# Fitting a nanobody to a Mor transcription activator domain

A leucine projects from a helix of the target, a Mor transcription activator domain-containing protein from Eubacteriales, and three side chains of the starting nanobody gather around it.

Target sequence: MSYIRAEEVLPQKLLEEIQQYVHGKAIYIPVSEKQEWGSRTDAKGYYQRRNLTIYTEYCNGYTSNELVKKYALSEKSIQRIIRTVKNGVSDNAN

Starting nanobody: DVQLVESGGGLVQPGGSLRLSCAASESIASILNMAWYRQGPGEQRELVAVILNDGIAAYADSVKGRFTISRDNAKNMVYLLMSNLRPEDTAVYYCNRPNGEPWGQGTQVTVSS

The two are predicted to dock like this:
Amino acid sequence: MSYIRAEEVLPQKLLEEIQQYVHGKAIYIPVSEKQEWGSRTDAKGYYQRRNLTIYTEYCNGYTSNELVKKYALSEKSIQRIIRTVKNGVSDNAN
Amino acid sequence: DVQLVESGGGLVQPGGSLRLSCAASESIASILNMAWYRQGPGEQRELVAVILNDGIAAYADSVKGRFTISRDNAKNMVYLLMSNLRPEDTAVYYCNRPNGEPWGQGTQVTVSS
Repeated sequence: MSYIRAEEVLPQKLLEEIQQYVHGKAIYIPVSEKQEWGSRTDAKGYYQRRNLTIYTEYCNGYTSNELVKKYALSEKSIQRIIRTVKNGVSDNAN
Repeated sequence: DVQLVESGGGLVQPGGSLRLSCAASESIASILNMAWYRQGPGEQRELVAVILNDGIAAYADSVKGRFTISRDNAKNMVYLLMSNLRPEDTAVYYCNRPNGEPWGQGTQVTVSS
């Protein structure tokens, strides 16, 4: 899947703030070519690497609770990341 | 059904380098994640590196900065370049995908002073 789930990438506090304006819907966040705050050109690659790291640590003995604390993600998000990497699901069909 | 043949292991001195190879019997281009594992004497199997089909990779803390995983989808090959080897890297190394099928025979790496 080429989509990024908000709860897997955004800090929980920021997500809660966003939910005051919109929730339960998909939103598009435009690419920022020149803004310094949004100038990370490899954000997808960063989260993909983080998720592989989470999976690696899980396989090597980290508990879900330890990963929740380490990455500041929900238990649900940690479990989804582990399953996605284990099953080899692509963000895109390619 | 998918067979994976590991090679490139051997005896090496501490601080040395080796490159392991994994040849797949089928195309790996559609396999999103490929990985290297190792199992030392009396130890549990450890995931040491994992790589996506586009080259994004992650590593176990124990090998970070010393090992590099790569893949060549056109040749159906996965590689593990191991540098600055230590005695604790001694293990049988296996190639597989994260939820992998049968394990191959592996390739023995022995780091001995």

Numbering runs sequentially along each chain, without an antibody scheme. The leucine is target Leu52, and its binder partners are Val50, Leu52 and Ala58 in CDR2. Binder CDR1 and CDR3 meet the target between Val85 and Ser90. All structures and effects here are computed rather than measured, with each outcome drawn from a comparison of modelled interfaces.

## Round 1: L32Q/L52I

Binder Leu32 rests on target Gly88, Val89 and Ser90, and binder Leu52 on target Gln48 and Leu52. Predicted affinity rises, making this the running best. Ile52 keeps both partners, while Gln32 keeps only Gly88. A polar side chain may suit this edge of the site.

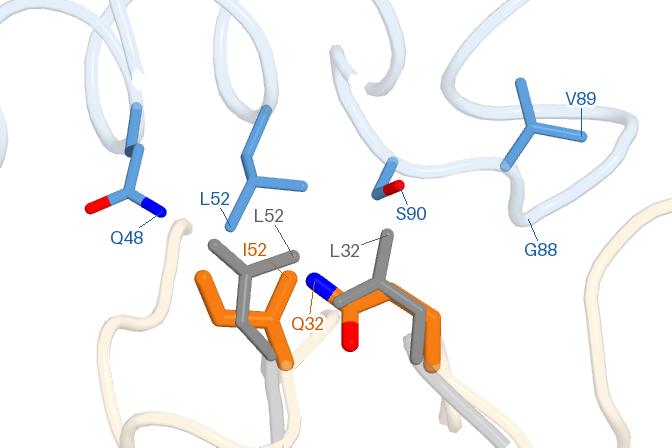
L32Q and L52I, with old side chains gray, new ones orange, and target Gln48, Leu52 and Gly88 to Ser90 blue. Throughout, dashed lines are the polar contacts of just the one model drawn; some don't hold up in repeat predictions, and the text doesn't count them.

## Round 2: V50D/P98Q

Binder Val50 touches target Leu52, and binder Pro98 meets target Tyr55 and Lys86. Predicted affinity falls sharply, and no reliable pose emerges. Burying a charge against leucine is a plausible cause, though Gln98 may contribute.

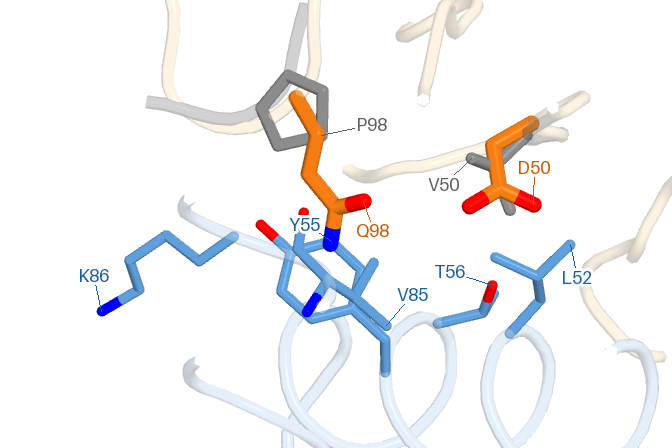
V50D and P98Q beside target Leu52, Tyr55 and Lys86.

## Round 3: N33L/A57P

Binder Asn33 hydrogen-bonds to the backbone of target Val85, while binder Ala57 currently just grazes target Arg49 and Leu52. The pair lowers predicted affinity. Pro57 remains a light contact, and CDR3 loses some packing. Leu33 has no amide to bond with Val85, which probably matters.

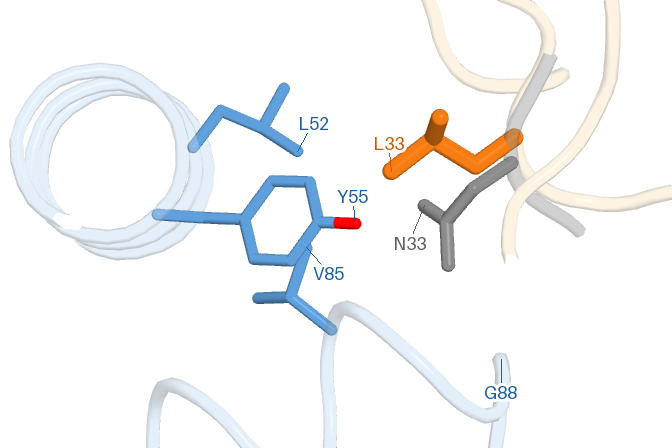
N33L near target Leu52, Tyr55 and Val85.

## Round 4: Q32L/P98L

Binder Gln32 lies against target Gly88, and binder Pro98 against target Tyr55 and Lys86. Predicted affinity falls. Leu32 regains target Val89, and Leu98 trades Lys86 for Val85. These contacts do not readily explain the loss.

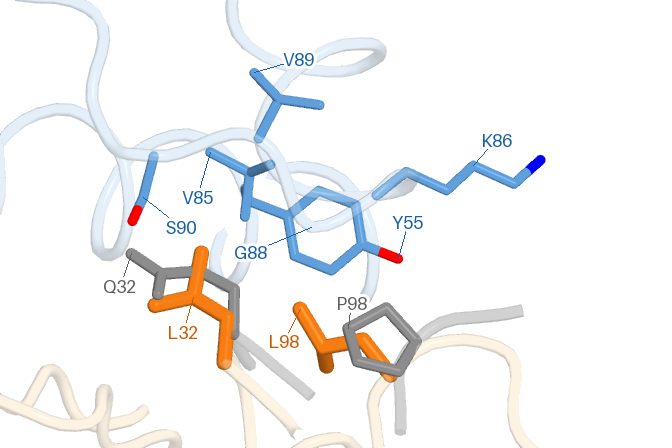
Q32L and P98L with target Tyr55, Val85, Lys86, Gly88 and Val89.

## Round 5: I52L/A58L

Binder Ile52 contacts target Gln48 and Leu52, and binder Ala58 sits on target Leu52 and Thr53. A large fall in predicted affinity follows, with the pose uncertain. Since the starting binder accommodates leucine at 52, crowding at 58 is the likelier cause.

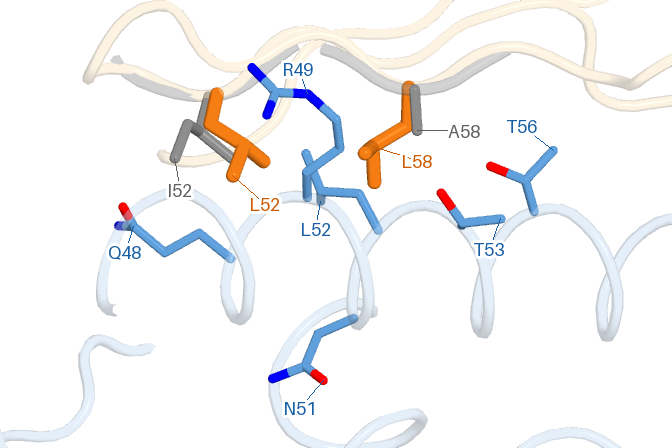
I52L and A58L facing target Gln48, Leu52 and Thr53.

## Round 6: N33I/I52F

These mutations replace the binder's amide bonded to target Val85 and its isoleucine beside target Gln48 and Leu52. Predicted affinity drops steeply, and the nanobody cannot be placed with confidence. Either the missing hydrogen bond or the bulky ring could be responsible.

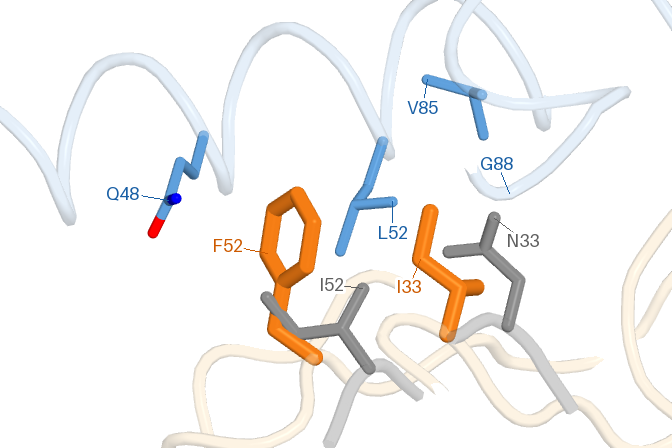
N33I and I52F with target Gln48, Leu52 and Val85.

## Round 7: I52M/N99A

Binder Ile52 again starts against target Gln48 and Leu52, while binder Asn99 touches target Lys86. Predicted affinity rises, and both mutations join the running best. Met52 and Ala99 keep the same partners, so the contacts leave the gain unexplained.

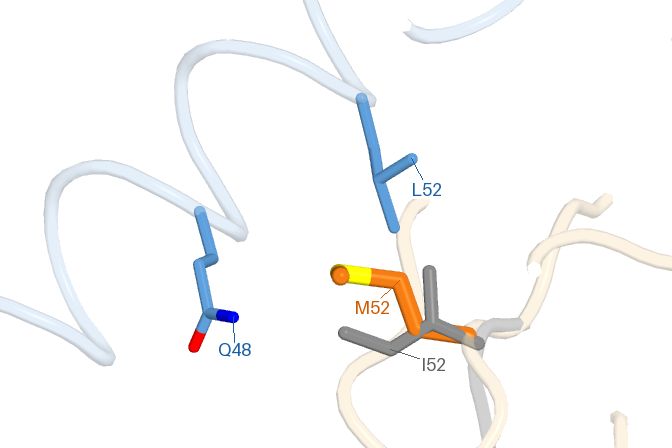
I52M against target Gln48 and Leu52.

## Round 8: N33Q/A58I

Binder Asn33 bonds to target Val85, and binder Ala58 abuts target Leu52 and Thr53. Predicted affinity falls a long way, without a dependable pose. Glutamine may hold its amide too far out, and branched isoleucine may crowd the helix.

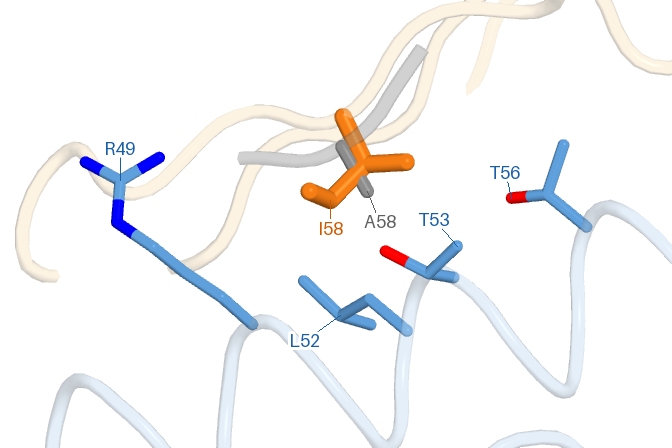
A58I beside target Arg49, Leu52, Thr53 and Thr56.

## Round 9: S30W/I56F

Binder Ser30 has no lasting target contact, whereas binder Ile56 lies along target Gln48 and Arg49. The result is a steep fall in predicted affinity. Trp30 reaches target Val89 and Ser90, Phe56 exchanges Gln48 for Leu52, and binder Asp54 gains a salt bridge to target Arg49. Binder Ala58 loses target Thr53, however, so the added contacts may come at the cost of a poorer fit along the helix.

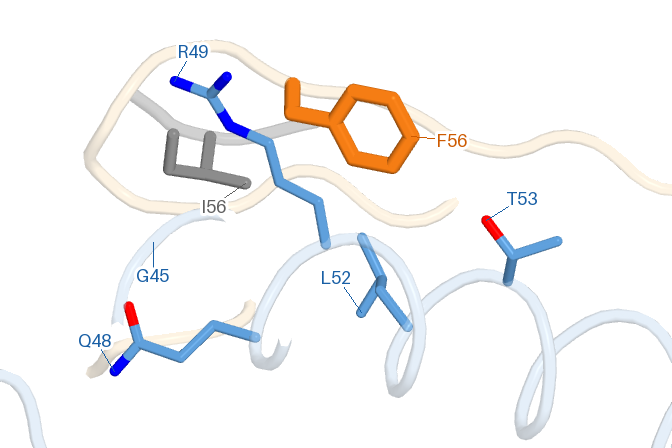
I56F with target Gln48, Arg49, Leu52 and Thr53.

## Round 10: M52N/P98A

Binder Met52 covers target Gln48 and Leu52, and binder Pro98 now touches target Tyr55, Val85 and Lys86. Predicted affinity rises, and the pair is carried forward.

Ala98 still meets Tyr55 and Val85, and its backbone now hydrogen-bonds to Tyr55. Asn52 keeps only target Leu52, while nearby binder Asp54 gains a salt bridge to target Lys44 and a hydrogen bond to Gln48. Removing proline may free the CDR3 backbone, and a shorter residue at 52 may let Asp54 approach, but the two effects cannot be separated.

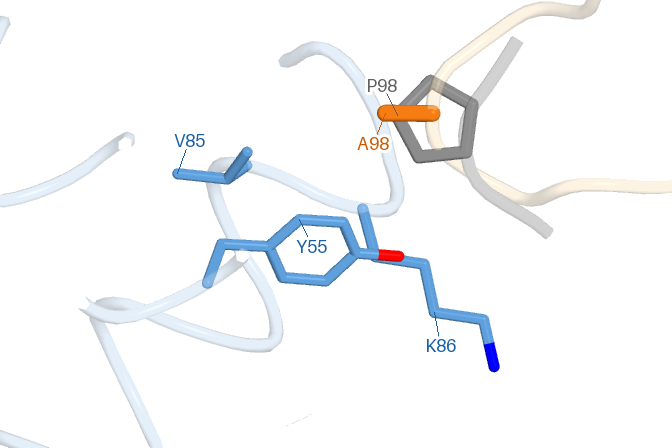
P98A among target Tyr55, Val85 and Lys86.

## Round 11: N52P/I56Q

Binder Asn52 touches target Leu52, and binder Ile56 spans target Gln48, Arg49 and Leu52. Predicted affinity plunges. The pose shifts, bringing Pro52 to target Thr56 and the Gln56 backbone to target Asn60. CDR2 loses its salt bridge to Lys44, backbone bond to Arg49 and packing against Thr53. Proline may distort the loop just as glutamine removes a hydrophobic anchor.

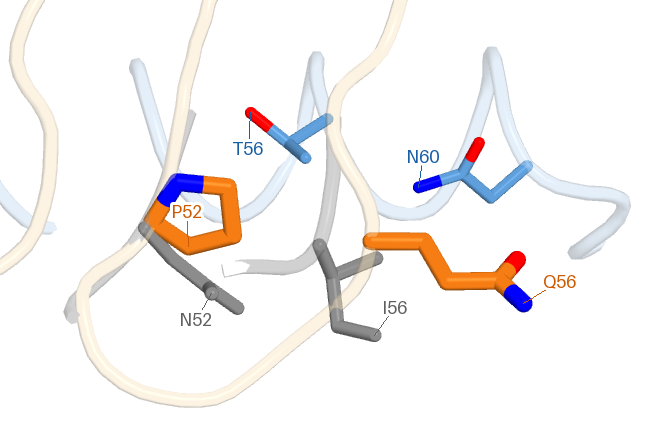
N52P and I56Q with target Thr56 and Asn60, the old binder laid onto the new pose.

## Round 12: A58H/A98Y

Binder Ala58 faces target Leu52 and Thr53, and binder Ala98 faces target Tyr55 and Val85. With both replaced, predicted affinity falls heavily and no convincing pose remains. One or both rings probably exceed the available space.

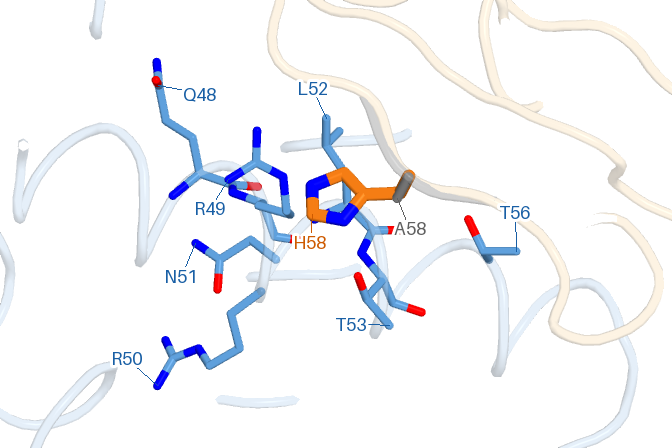
A58H beside target Leu52, Thr53 and Thr56.

## Round 13: N33G/Y59A

Binder Asn33 supplies the bond to target Val85, while binder Tyr59 only brushes target Thr56. Predicted affinity falls sharply, leaving the pose unresolved. Glycine cannot make the side-chain bond, and removing tyrosine might weaken the nanobody's own packing.

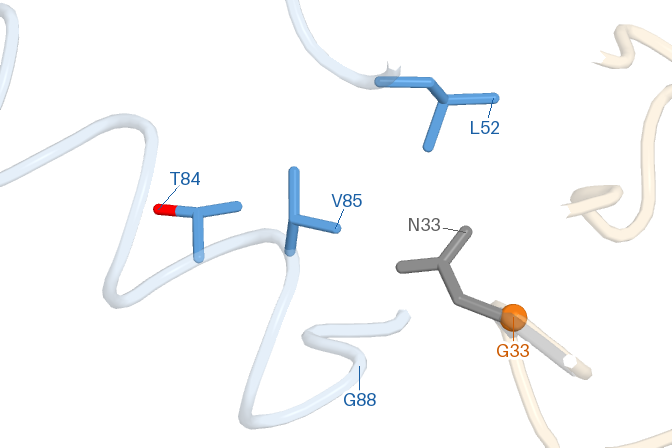
N33G near target Leu52, Thr84, Val85 and Gly88.

## Round 14: N33T/A99L

Binder Asn33 bonds to target Val85, and binder Ala99 rests on target Lys86, their backbones hydrogen-bonded. Predicted affinity declines. Thr33 preserves the Val85 bond, but Leu99 touches Lys86 without the backbone bond. Binder Ala98 gains contact with Lys86, and binder Asp54 loses its salt bridge. The larger leucine may be nudging the interface out of alignment.

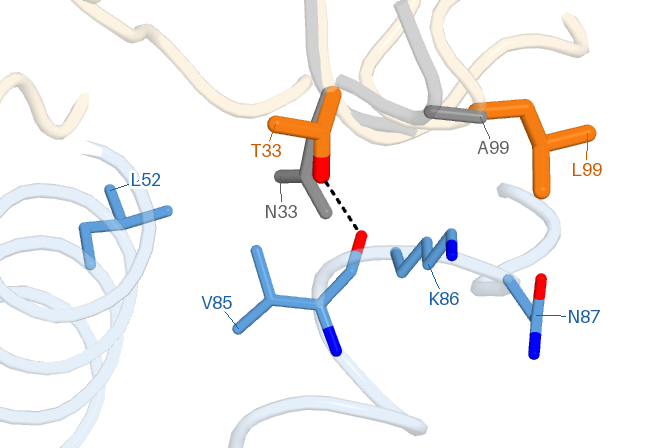
N33T and A99L with target Val85 and Lys86, the old binder laid onto the new pose.

## Round 15: Q32Y/A57L

Binder Gln32 meets target Gly88, and the backbone of binder Ala57 bonds to target Arg49. This pair lowers predicted affinity. Tyr32 adds hydrogen bonds to target Gln48 and Ser90, but Leu57 loses the Arg49 bond. The salt bridge to target Lys44 and binder Ala98's packing against target Tyr55 also go, and the losses apparently outweigh the gains.

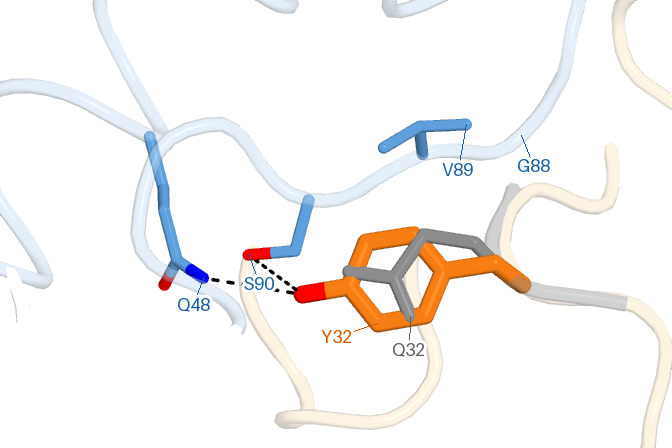
Q32Y with target Gln48, Gly88, Val89 and Ser90.

## Round 16: I56H/A57W

Binder Ile56 lies across target Gln48, Arg49 and Leu52, next to binder Ala57's backbone bond to Arg49. Predicted affinity falls. His56 hydrogen-bonds to Gln48 and Arg49 but leaves Leu52, Trp57 barely reaches the target, and the Lys44 salt bridge disappears. The new bonds seem a poor exchange for the existing CDR2 contacts.

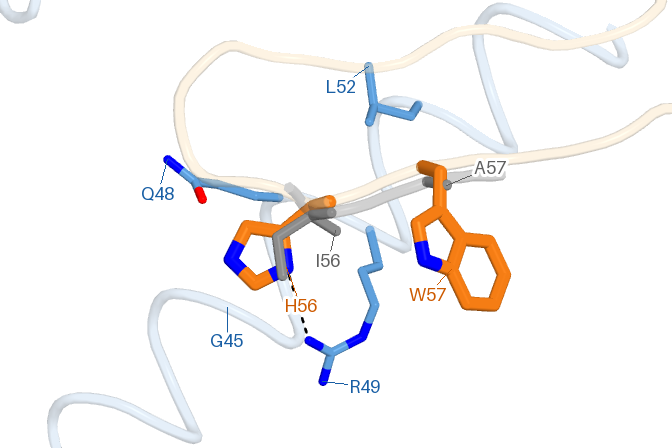
I56H and A57W beside target Gly45, Gln48, Arg49 and Leu52.

## The final design

The best design comes from round 10 and carries L32Q/L52N/P98A/N99A. Its predicted affinity is far above that of the start, and its interface is modelled with confidence.

Final nanobody: DVQLVESGGGLVQPGGSLRLSCAASESIASIQNMAWYRQGPGEQRELVAVINNDGIAAYADSVKGRFTISRDNAKNMVYLLMSNLRPEDTAVYYCNRAAGEPWGQGTQVTVSS

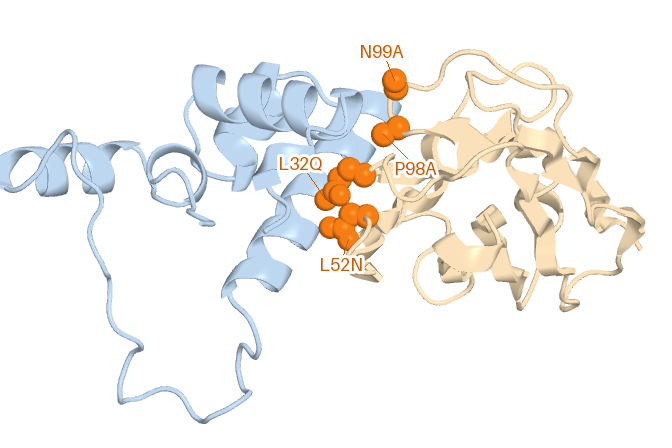
The final complex, with the target pale blue, the binder pale orange and the side chains of L32Q/L52N/P98A/N99A as orange spheres.

## What this target wants

The predictions favor compact hydrophobic side chains around target Leu52, supplied by binder Val50, Ile56 and Ala58. Framework Leu47, never mutated, covers target Tyr55, Thr56 and Cys59. Polar links surround this patch: binder Asn33 to the target Val85 backbone, binder Asp54 to target Lys44 and Gln48, and the binder Ala57 backbone to target Arg49. Binder position 52 accepts several medium-sized residues, with asparagine in the best design, and glutamine suits position 32. In CDR3, alanines at 98 and 99 accompany backbone bonds to target Tyr55 and Lys86.

The predictions disfavor replacing binder Asn33 or Ile56, enlarging the alanines at 57, 58, 98 or 99, placing aspartate at 50, and putting proline or phenylalanine at 52. Because every mutation is tested in a pair, these single-position preferences remain inferences. Overall, small side chains that let the binder backbone approach fare better than large ones that add contacts while displacing existing ones.